The starting design is a helical minibinder of 79 residues, set against an HPt domain-containing protein from Bacteroidota.

Target: MEYTIFKPEYLLSISGGDREIMAEIAGIFGNQVPEFLTGMKNLLKEEKYPELGLLAHKAKGSVTVLGMDETAKMLKEFELLAKGGEQKERYEGFIAVFEADSARVMEEVNDYLGKNI

Starting design: SMTIPEKLELLMFLLMDHVEKHSKDPDVKKTIYEYYEEFKEAMGQGDNHNAIKAILLIKQVMEDDVFIEFLDMMVARSQ

Here is the predicted structure of the unmutated complex.
Amino acid sequence: MEYTIFKPEYLLSISGGDREIMAEIAGIFGNQVPEFLTGMKNLLKEEKYPELGLLAHKAKGSVTVLGMDETAKMLKEFELLAKGGEQKERYEGFIAVFEADSARVMEEVNDYLGKNI
Amino acid sequence: SMTIPEKLELLMFLLMDHVEKHSKDPDVKKTIYEYYEEFKEAMGQGDNHNAIKAILLIKQVMEDDVFIEFLDMMVARSQ
């Protein structure tokens, strides 16, 4: 499988190359994604923009560990716009990109761990 | 070779050393130390899952530049 979103370098460095530690980190990320998505969609619907920005910040930290550099840039932009309540018409698009990138990265990480186990 | 608990202890040591040197926001640092206490409790119980979770919670609250610098340092160290 060709990796388009996942970059293993950070995950490898913080895990010391340990497969069990990497699998735990990936599992925690996989459990966080639905919580982030539900939270983002609810906060957007409730028009709680500063809280939405804070949630984008937390998601950015999680994707960074998996080397998702472009997703992290997008989430930084989302965070700053949401905290200012600016360009609200773009927020659904940011959430959709996060959803798509997270689904793809879970496929890539699971493939990576399967080959390295 | 190192056991999983030993690897987690080394990772937390390096993370906390980096936080001490580079994190400047006292509210962020206070929250980080609270998660560090959770890490120590999990390690005392042999609970690697919650120890790893505590490490990841620290990363979620760190200042962006401080966290990225830590990750880059860890990559350089592994070279």

The binder's helix 1 lies against the target's Ile14, Asp18 and Ile21, helix 3 runs along Glu24, Ile25 and Ile28, and helix 4 stretches from Lys60 to Tyr10. Every structure and effect here comes from comparing computed models, and none is measured. Each trial mutates the parent, meaning the best design so far.

## Trial 1: L11A

The binder's Leu11, in helix 1, packs against the target's Ile14. Would you expect L11A to destabilise the complex? Yes, it is predicted to be greatly destabilised. No reliable binding arrangement emerges, presumably because alanine is too short to cover Ile14.

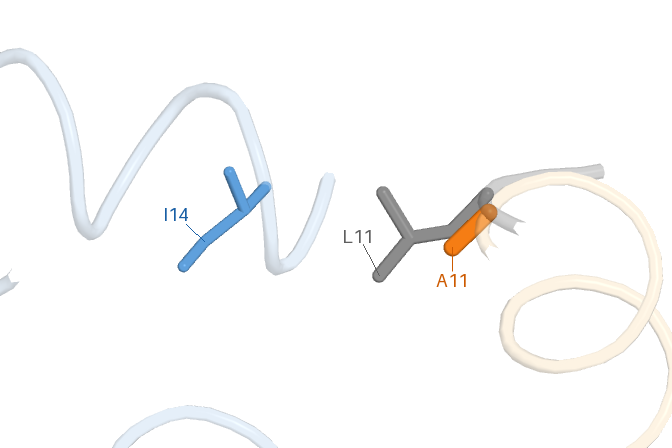
L11A beside the target's Ile14, with the old side chain gray, the new one orange and target residues blue. Each close-up shows one of several predicted models, with close polar atoms joined by dashes; some don't hold up in repeat predictions, and the text doesn't count them.

## Trial 2: M62I

The binder's Met62 sits in a loop and only grazes the target's His57. Is the M62I variant a weaker or stronger partner? Stronger, the models suggest, and it becomes the parent. Ile62 also just brushes His57, but the binder's Lys53 now meets the target's Ile28 and its Lys59 meets Ser62, while its Ile52 leaves Ile21. The branched side chain may steady the loop and so adjust helix 3.

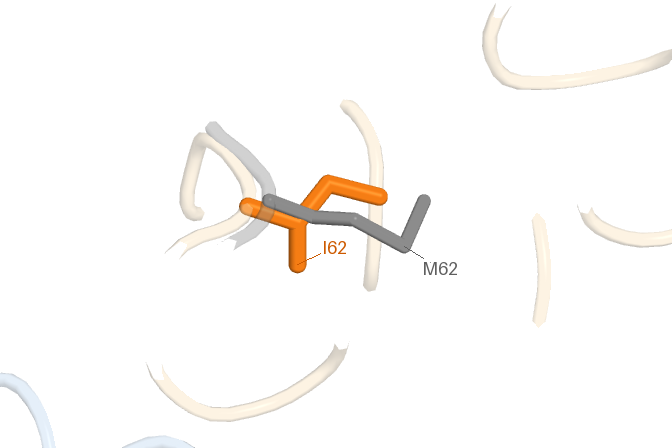
M62I, with no target residue near enough to draw.

## Trial 3: I52L

In helix 3, the binder's Ile52 rests on the target's Glu24 and Ile28. Does I52L improve binding? No, predicted binding is far worse, and the variant finds no dependable placement. Leucine is equally large and oily but branches farther from the backbone, so shape probably matters here.

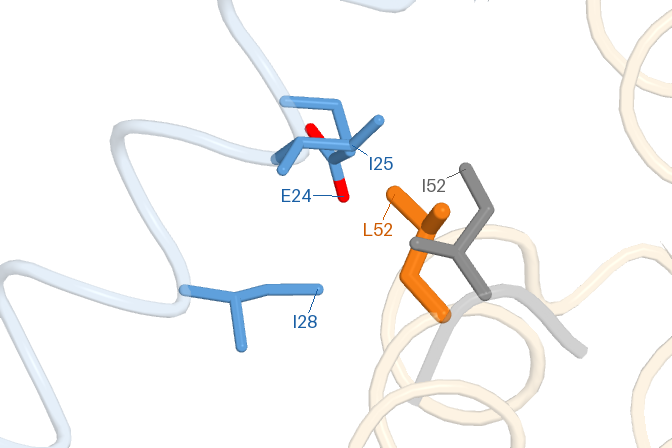
I52L beside the target's Glu24, Ile25 and Ile28.

## Trial 4: H49K

The binder's His49, also in helix 3, hydrogen-bonds to the target's Glu24 and lies against both it and Ile28. Is H49K harmful or helpful? Neither, by prediction, and the parent stays. Lys49 keeps only the packing on Glu24, while the binder's Ile52 swaps Ile28 for Ile21 and its Phe67 leaves Thr64. A positive charge near the glutamate may offset the lost hydrogen bond.

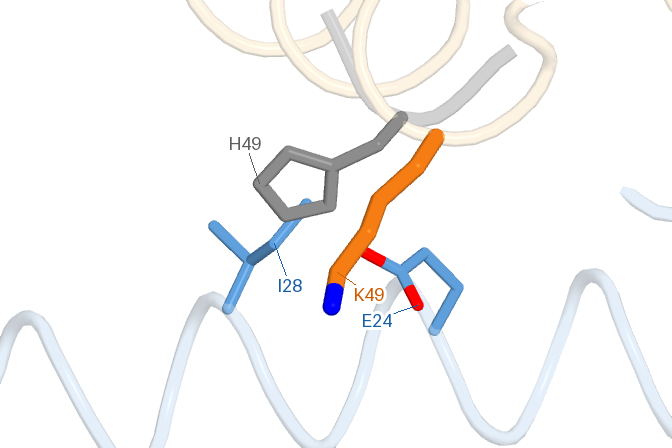
H49K beside the target's Glu24 and Ile28.

## Trial 5: K7Y

Lys7, in the binder's helix 1, forms a salt bridge with the target's Asp18 and packs on it and Ile21. Does K7Y bind more strongly than the parent? No, predicted binding about matches the parent's, so Lys7 stays. Tyrosine hydrogen-bonds to the target's backbone at Ser13, Ile14 and Gly16, and lies against Ile14, Ser15, Gly16 and Ile21. These contacts seem to repay the loss of the salt bridge.

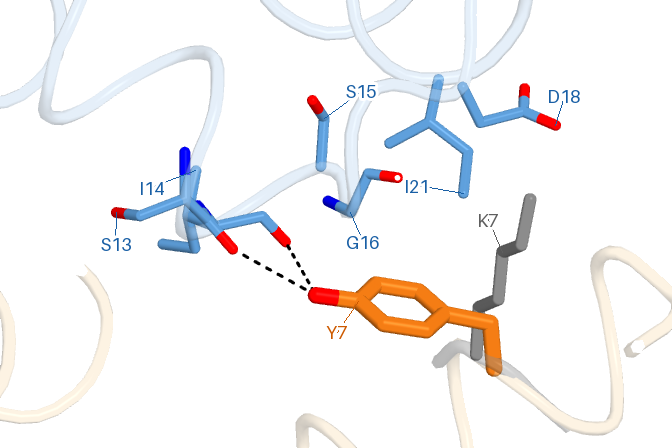
K7Y beside the target's Ser13 to Gly16, Asp18 and Ile21.

## Trial 6: H49Y

Return to the binder's His49, with its hydrogen bond to the target's Glu24 and its contact with Ile28. Would you expect H49Y to destabilise the complex? Yes, severely so in the models. Tyr49 touches Ile28 but not Glu24, and the binder's Lys53 loses Ile28. Histidine and lysine both engage Glu24, which suggests that this is the position's main job.

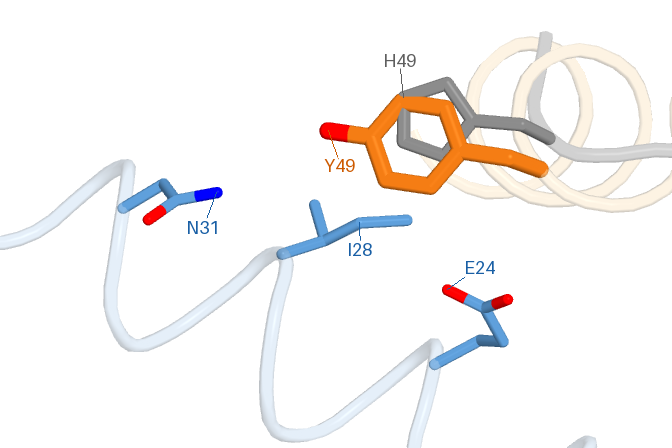
H49Y beside the target's Glu24, Ile28 and Asn31.

## Trial 7: F13K

The binder's Phe13, in helix 1, has no lasting contact with the target. Is the F13K variant a weaker or stronger partner? Much stronger, by prediction, and it is the new parent. Lys13 makes no lasting contact either, so the interface offers no explanation. Perhaps lysine suits the binder's own helix or surface better than an oily ring does.

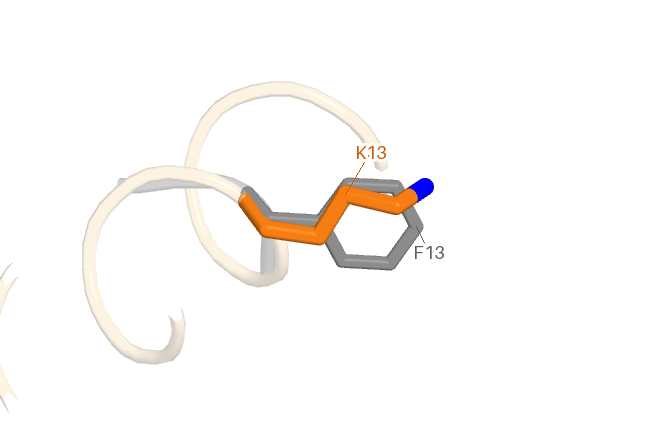
F13K, with no target residue near enough to draw.

## Trial 8: K7H

The binder's Lys7 still pairs with the target's Asp18 and leans on Ile21. Does K7H improve binding? No, it makes predicted binding much worse. His7 only skims Ser13, and farther off the binder's Lys59 leaves the target's Ser62 and its Gln60 leaves Lys58. Shorter and mostly uncharged, histidine apparently supplies neither lysine's salt bridge nor tyrosine's reach to the backbone.

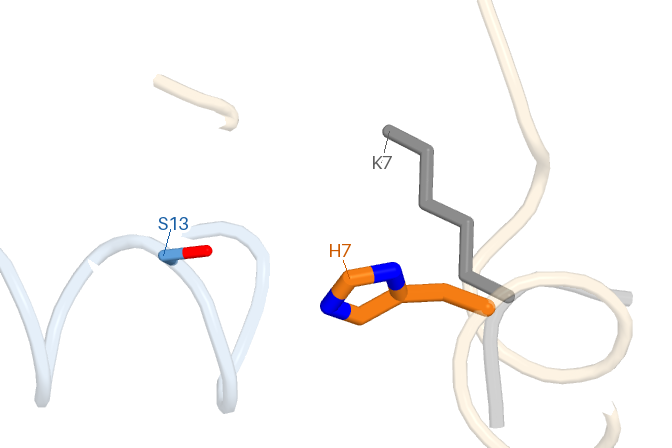
K7H near the target's Ser13, with the old binder laid onto the new pose.

## Trial 9: S78V

Ser78, at the end of the binder's helix 4, is in faint contact with the target's Ser13. Is S78V harmful or helpful? Harmful, the models indicate. Yet Val78 packs on Ser13, and the binder's Ile62 gains a backbone hydrogen bond to His57. The contacts do not explain the setback, though valine's modest taste for helices could contribute.

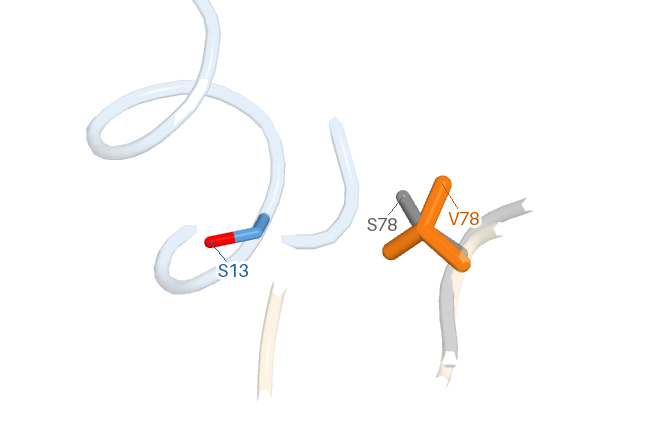
S78V beside the target's Ser13.

## Trial 10: D64E

In helix 4, the binder's Asp64 forms a salt bridge with the target's Lys60, close to the like-charged Glu79. Does D64E bring stronger binding than the parent's? No, the two are predicted to be about level, and Asp64 stays. Glu64 keeps the bridge and packs on Lys60, while the binder's Lys59 slips off Ser62. The charge probably counts for more than the length.

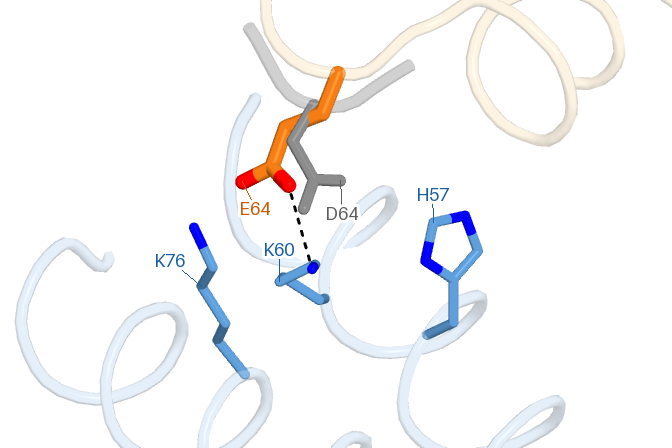
D64E beside the target's His57, Lys60 and Lys76.

## Trial 11: L8R

The binder's Leu8, in helix 1, sits on the target's Ile21. Would you expect L8R to destabilise the complex? Yes, the predicted loss is large, and no trustworthy pose remains. A long, charged side chain is probably a poor cover for this hydrophobic spot.

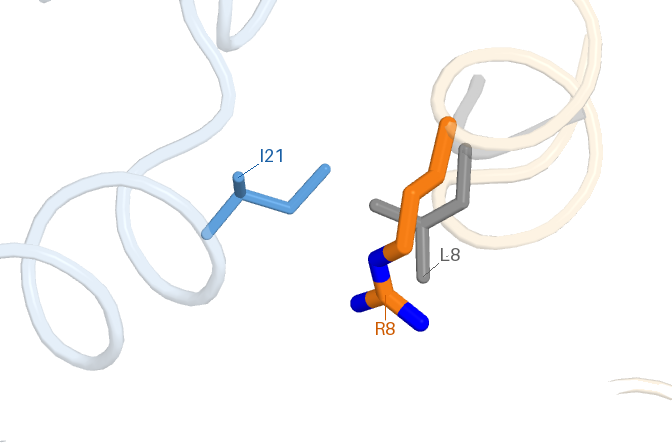
L8R beside the target's Ile21, with the variant laid onto the earlier design's pose.

## Trial 12: M74H

Met74, in the binder's helix 4, lies across the target's Ser13 and Ile14. Is the M74H variant a weaker or stronger partner? Far weaker, as modelled. His74 loses Ile14 and scarcely reaches Ser13, and the binder's Lys59 lets go of the target's Gly61 and Ser62. A rigid, polar ring seems ill suited to Ile14.

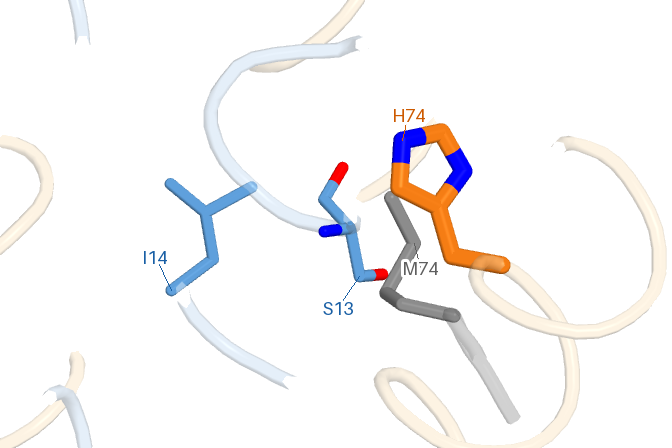
M74H beside the target's Ser13 and Ile14.

## Trial 13: L56M

The binder's Leu56, in helix 3, packs against the target's Ile25 and Ile28. Does L56M improve binding? No, it is predicted to be roughly neutral, and the parent stands. Met56 touches the same residues, so a flexible hydrophobic chain of similar size apparently serves as well.

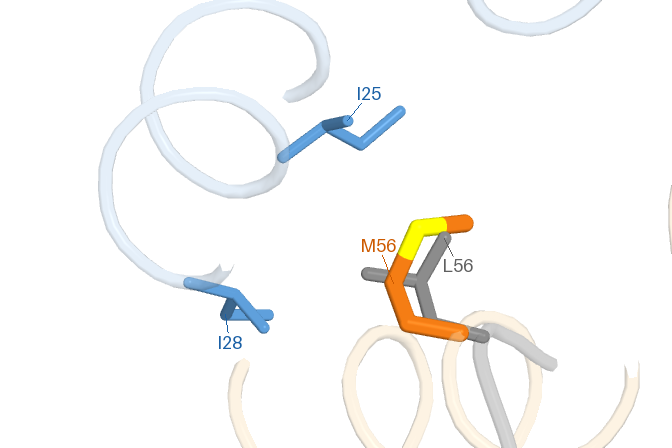
L56M beside the target's Ile25 and Ile28.

## Trial 14: K59L

Lys59, in the binder's helix 3, packs on the target's Gly61, Ser62 and Val65 and hydrogen-bonds to Ser62. Is K59L harmful or helpful? Very helpful, by prediction, and it becomes the parent. Leu59 itself only brushes Gly61 and Val65. However, the binder's Gln60 gains hydrogen bonds to the target's Gln32 and Ser62, and its Ile62 a backbone hydrogen bond to His57, although its Phe67 leaves Val65. Removing a charge from this largely nonpolar patch may let the neighbours settle.

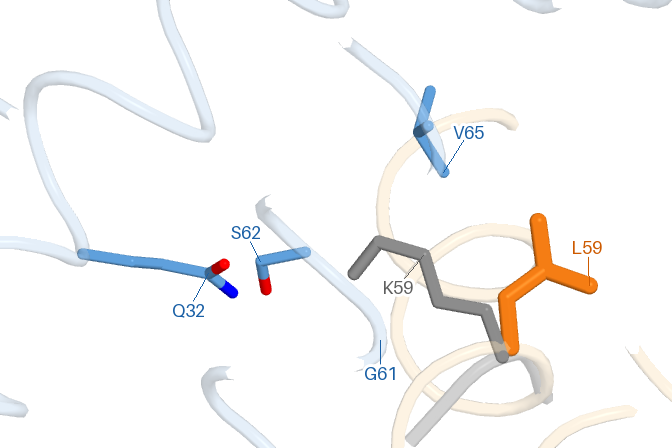
K59L beside the target's Gln32, Gly61, Ser62 and Val65.

## Trial 15: I62V

The binder's loop residue Ile62 now makes a backbone hydrogen bond to the target's His57. Does I62V bind more strongly than the parent? No, computed binding is about the same, and Ile62 stays. Valine keeps that bond and, like isoleucine, branches next to the backbone, a feature methionine lacks and this loop may prefer.

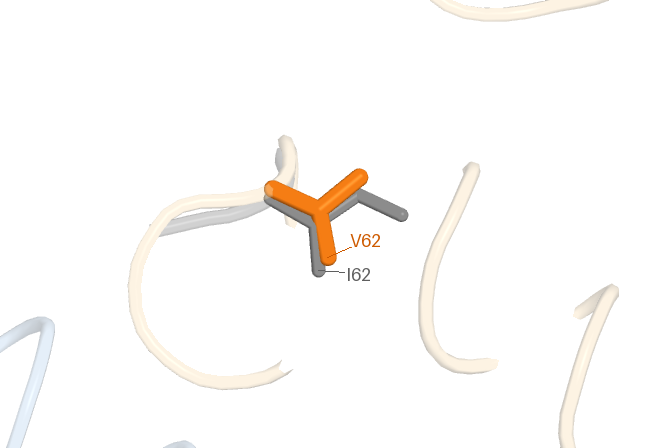
I62V, with no target residue near enough to draw.

## Trial 16: Q60A

Gln60, in the binder's helix 3, hydrogen-bonds to the target's Gln32 and Ser62 and rests on Lys58. Would you expect Q60A to destabilise the complex? Yes, it is predicted to be less stable. Ala60 gives up those contacts for a backbone hydrogen bond to His57, which seems too little to replace the glutamine's amide.

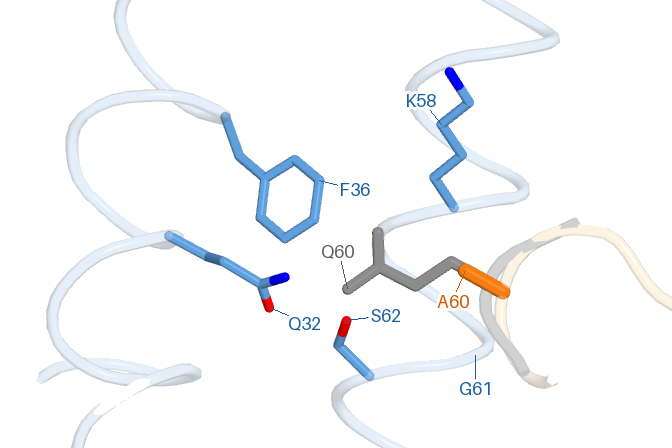
Q60A beside the target's Gln32, Phe36, Lys58, Gly61 and Ser62.

## Trial 17: M74L

Consider again the binder's Met74, on the target's Ser13 and Ile14. Is the M74L variant a weaker or stronger partner? Neither, the models suggest, so Met74 stays. Leu74 keeps both partners, and the binder's Leu71 now reaches Ile14 too. Set beside histidine, this points to a need for hydrophobic bulk rather than for methionine itself.

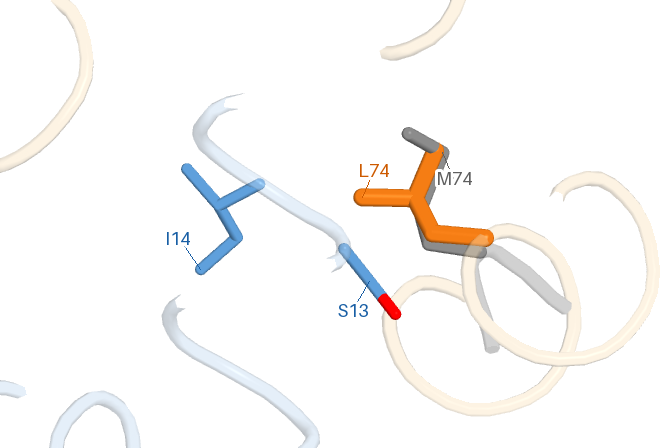
M74L beside the target's Ser13 and Ile14.

## Trial 18: L59M

The binder's Leu59 lightly touches the target's Gly61 and Val65. Does L59M improve binding? No, predicted binding hardly changes, and Leu59 stays. Met59 reaches the target's Ile14, and the binder's Phe67 regains Val65. Leucine and methionine fare alike with different contacts, which fits the idea that shedding lysine's charge is what matters.

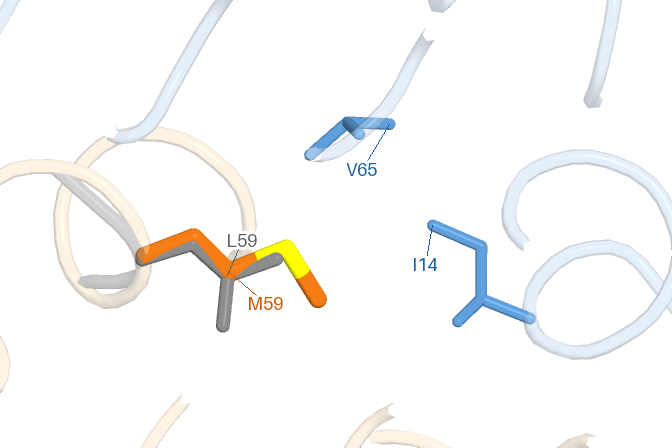
L59M beside the target's Ile14 and Val65.

## The resulting design

The best design carries M62I, F13K and K59L. It has a confidently modelled interface and is predicted to bind far better than the start.

Final design: SMTIPEKLELLMKLLMDHVEKHSKDPDVKKTIYEYYEEFKEAMGQGDNHNAIKAILLILQVIEDDVFIEFLDMMVARSQ

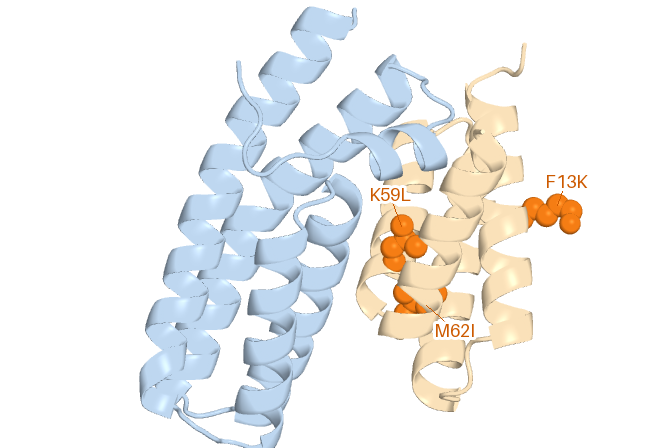
The whole final complex, with the target pale blue, the binder pale orange and the side chains that differ from the start as orange spheres.

What does this target want from a binder? The predictions favor hydrophobic cover for its Ile14, Ile21, Ile25 and Ile28. On the binder, that means leucine at 8 and 11, isoleucine at 52, and leucine or methionine at 56 and 74. Around this patch they favor histidine or lysine at 49 facing the target's Glu24, glutamine at 60 for Gln32 and Ser62, and an acidic residue at 64 for Lys60. Position 7 takes either a lysine that pairs with Asp18 or a tyrosine that reaches the target's backbone.

They also favor choices at positions with little or no side-chain contact: leucine or methionine over lysine at 59, isoleucine or valine at 62, lysine over phenylalanine at 13, and serine over valine at 78. They count against trimming 11 or 60 to alanine, and against arginine at 8, histidine at 7 or 74, tyrosine at 49, and even the seemingly mild change to leucine at 52.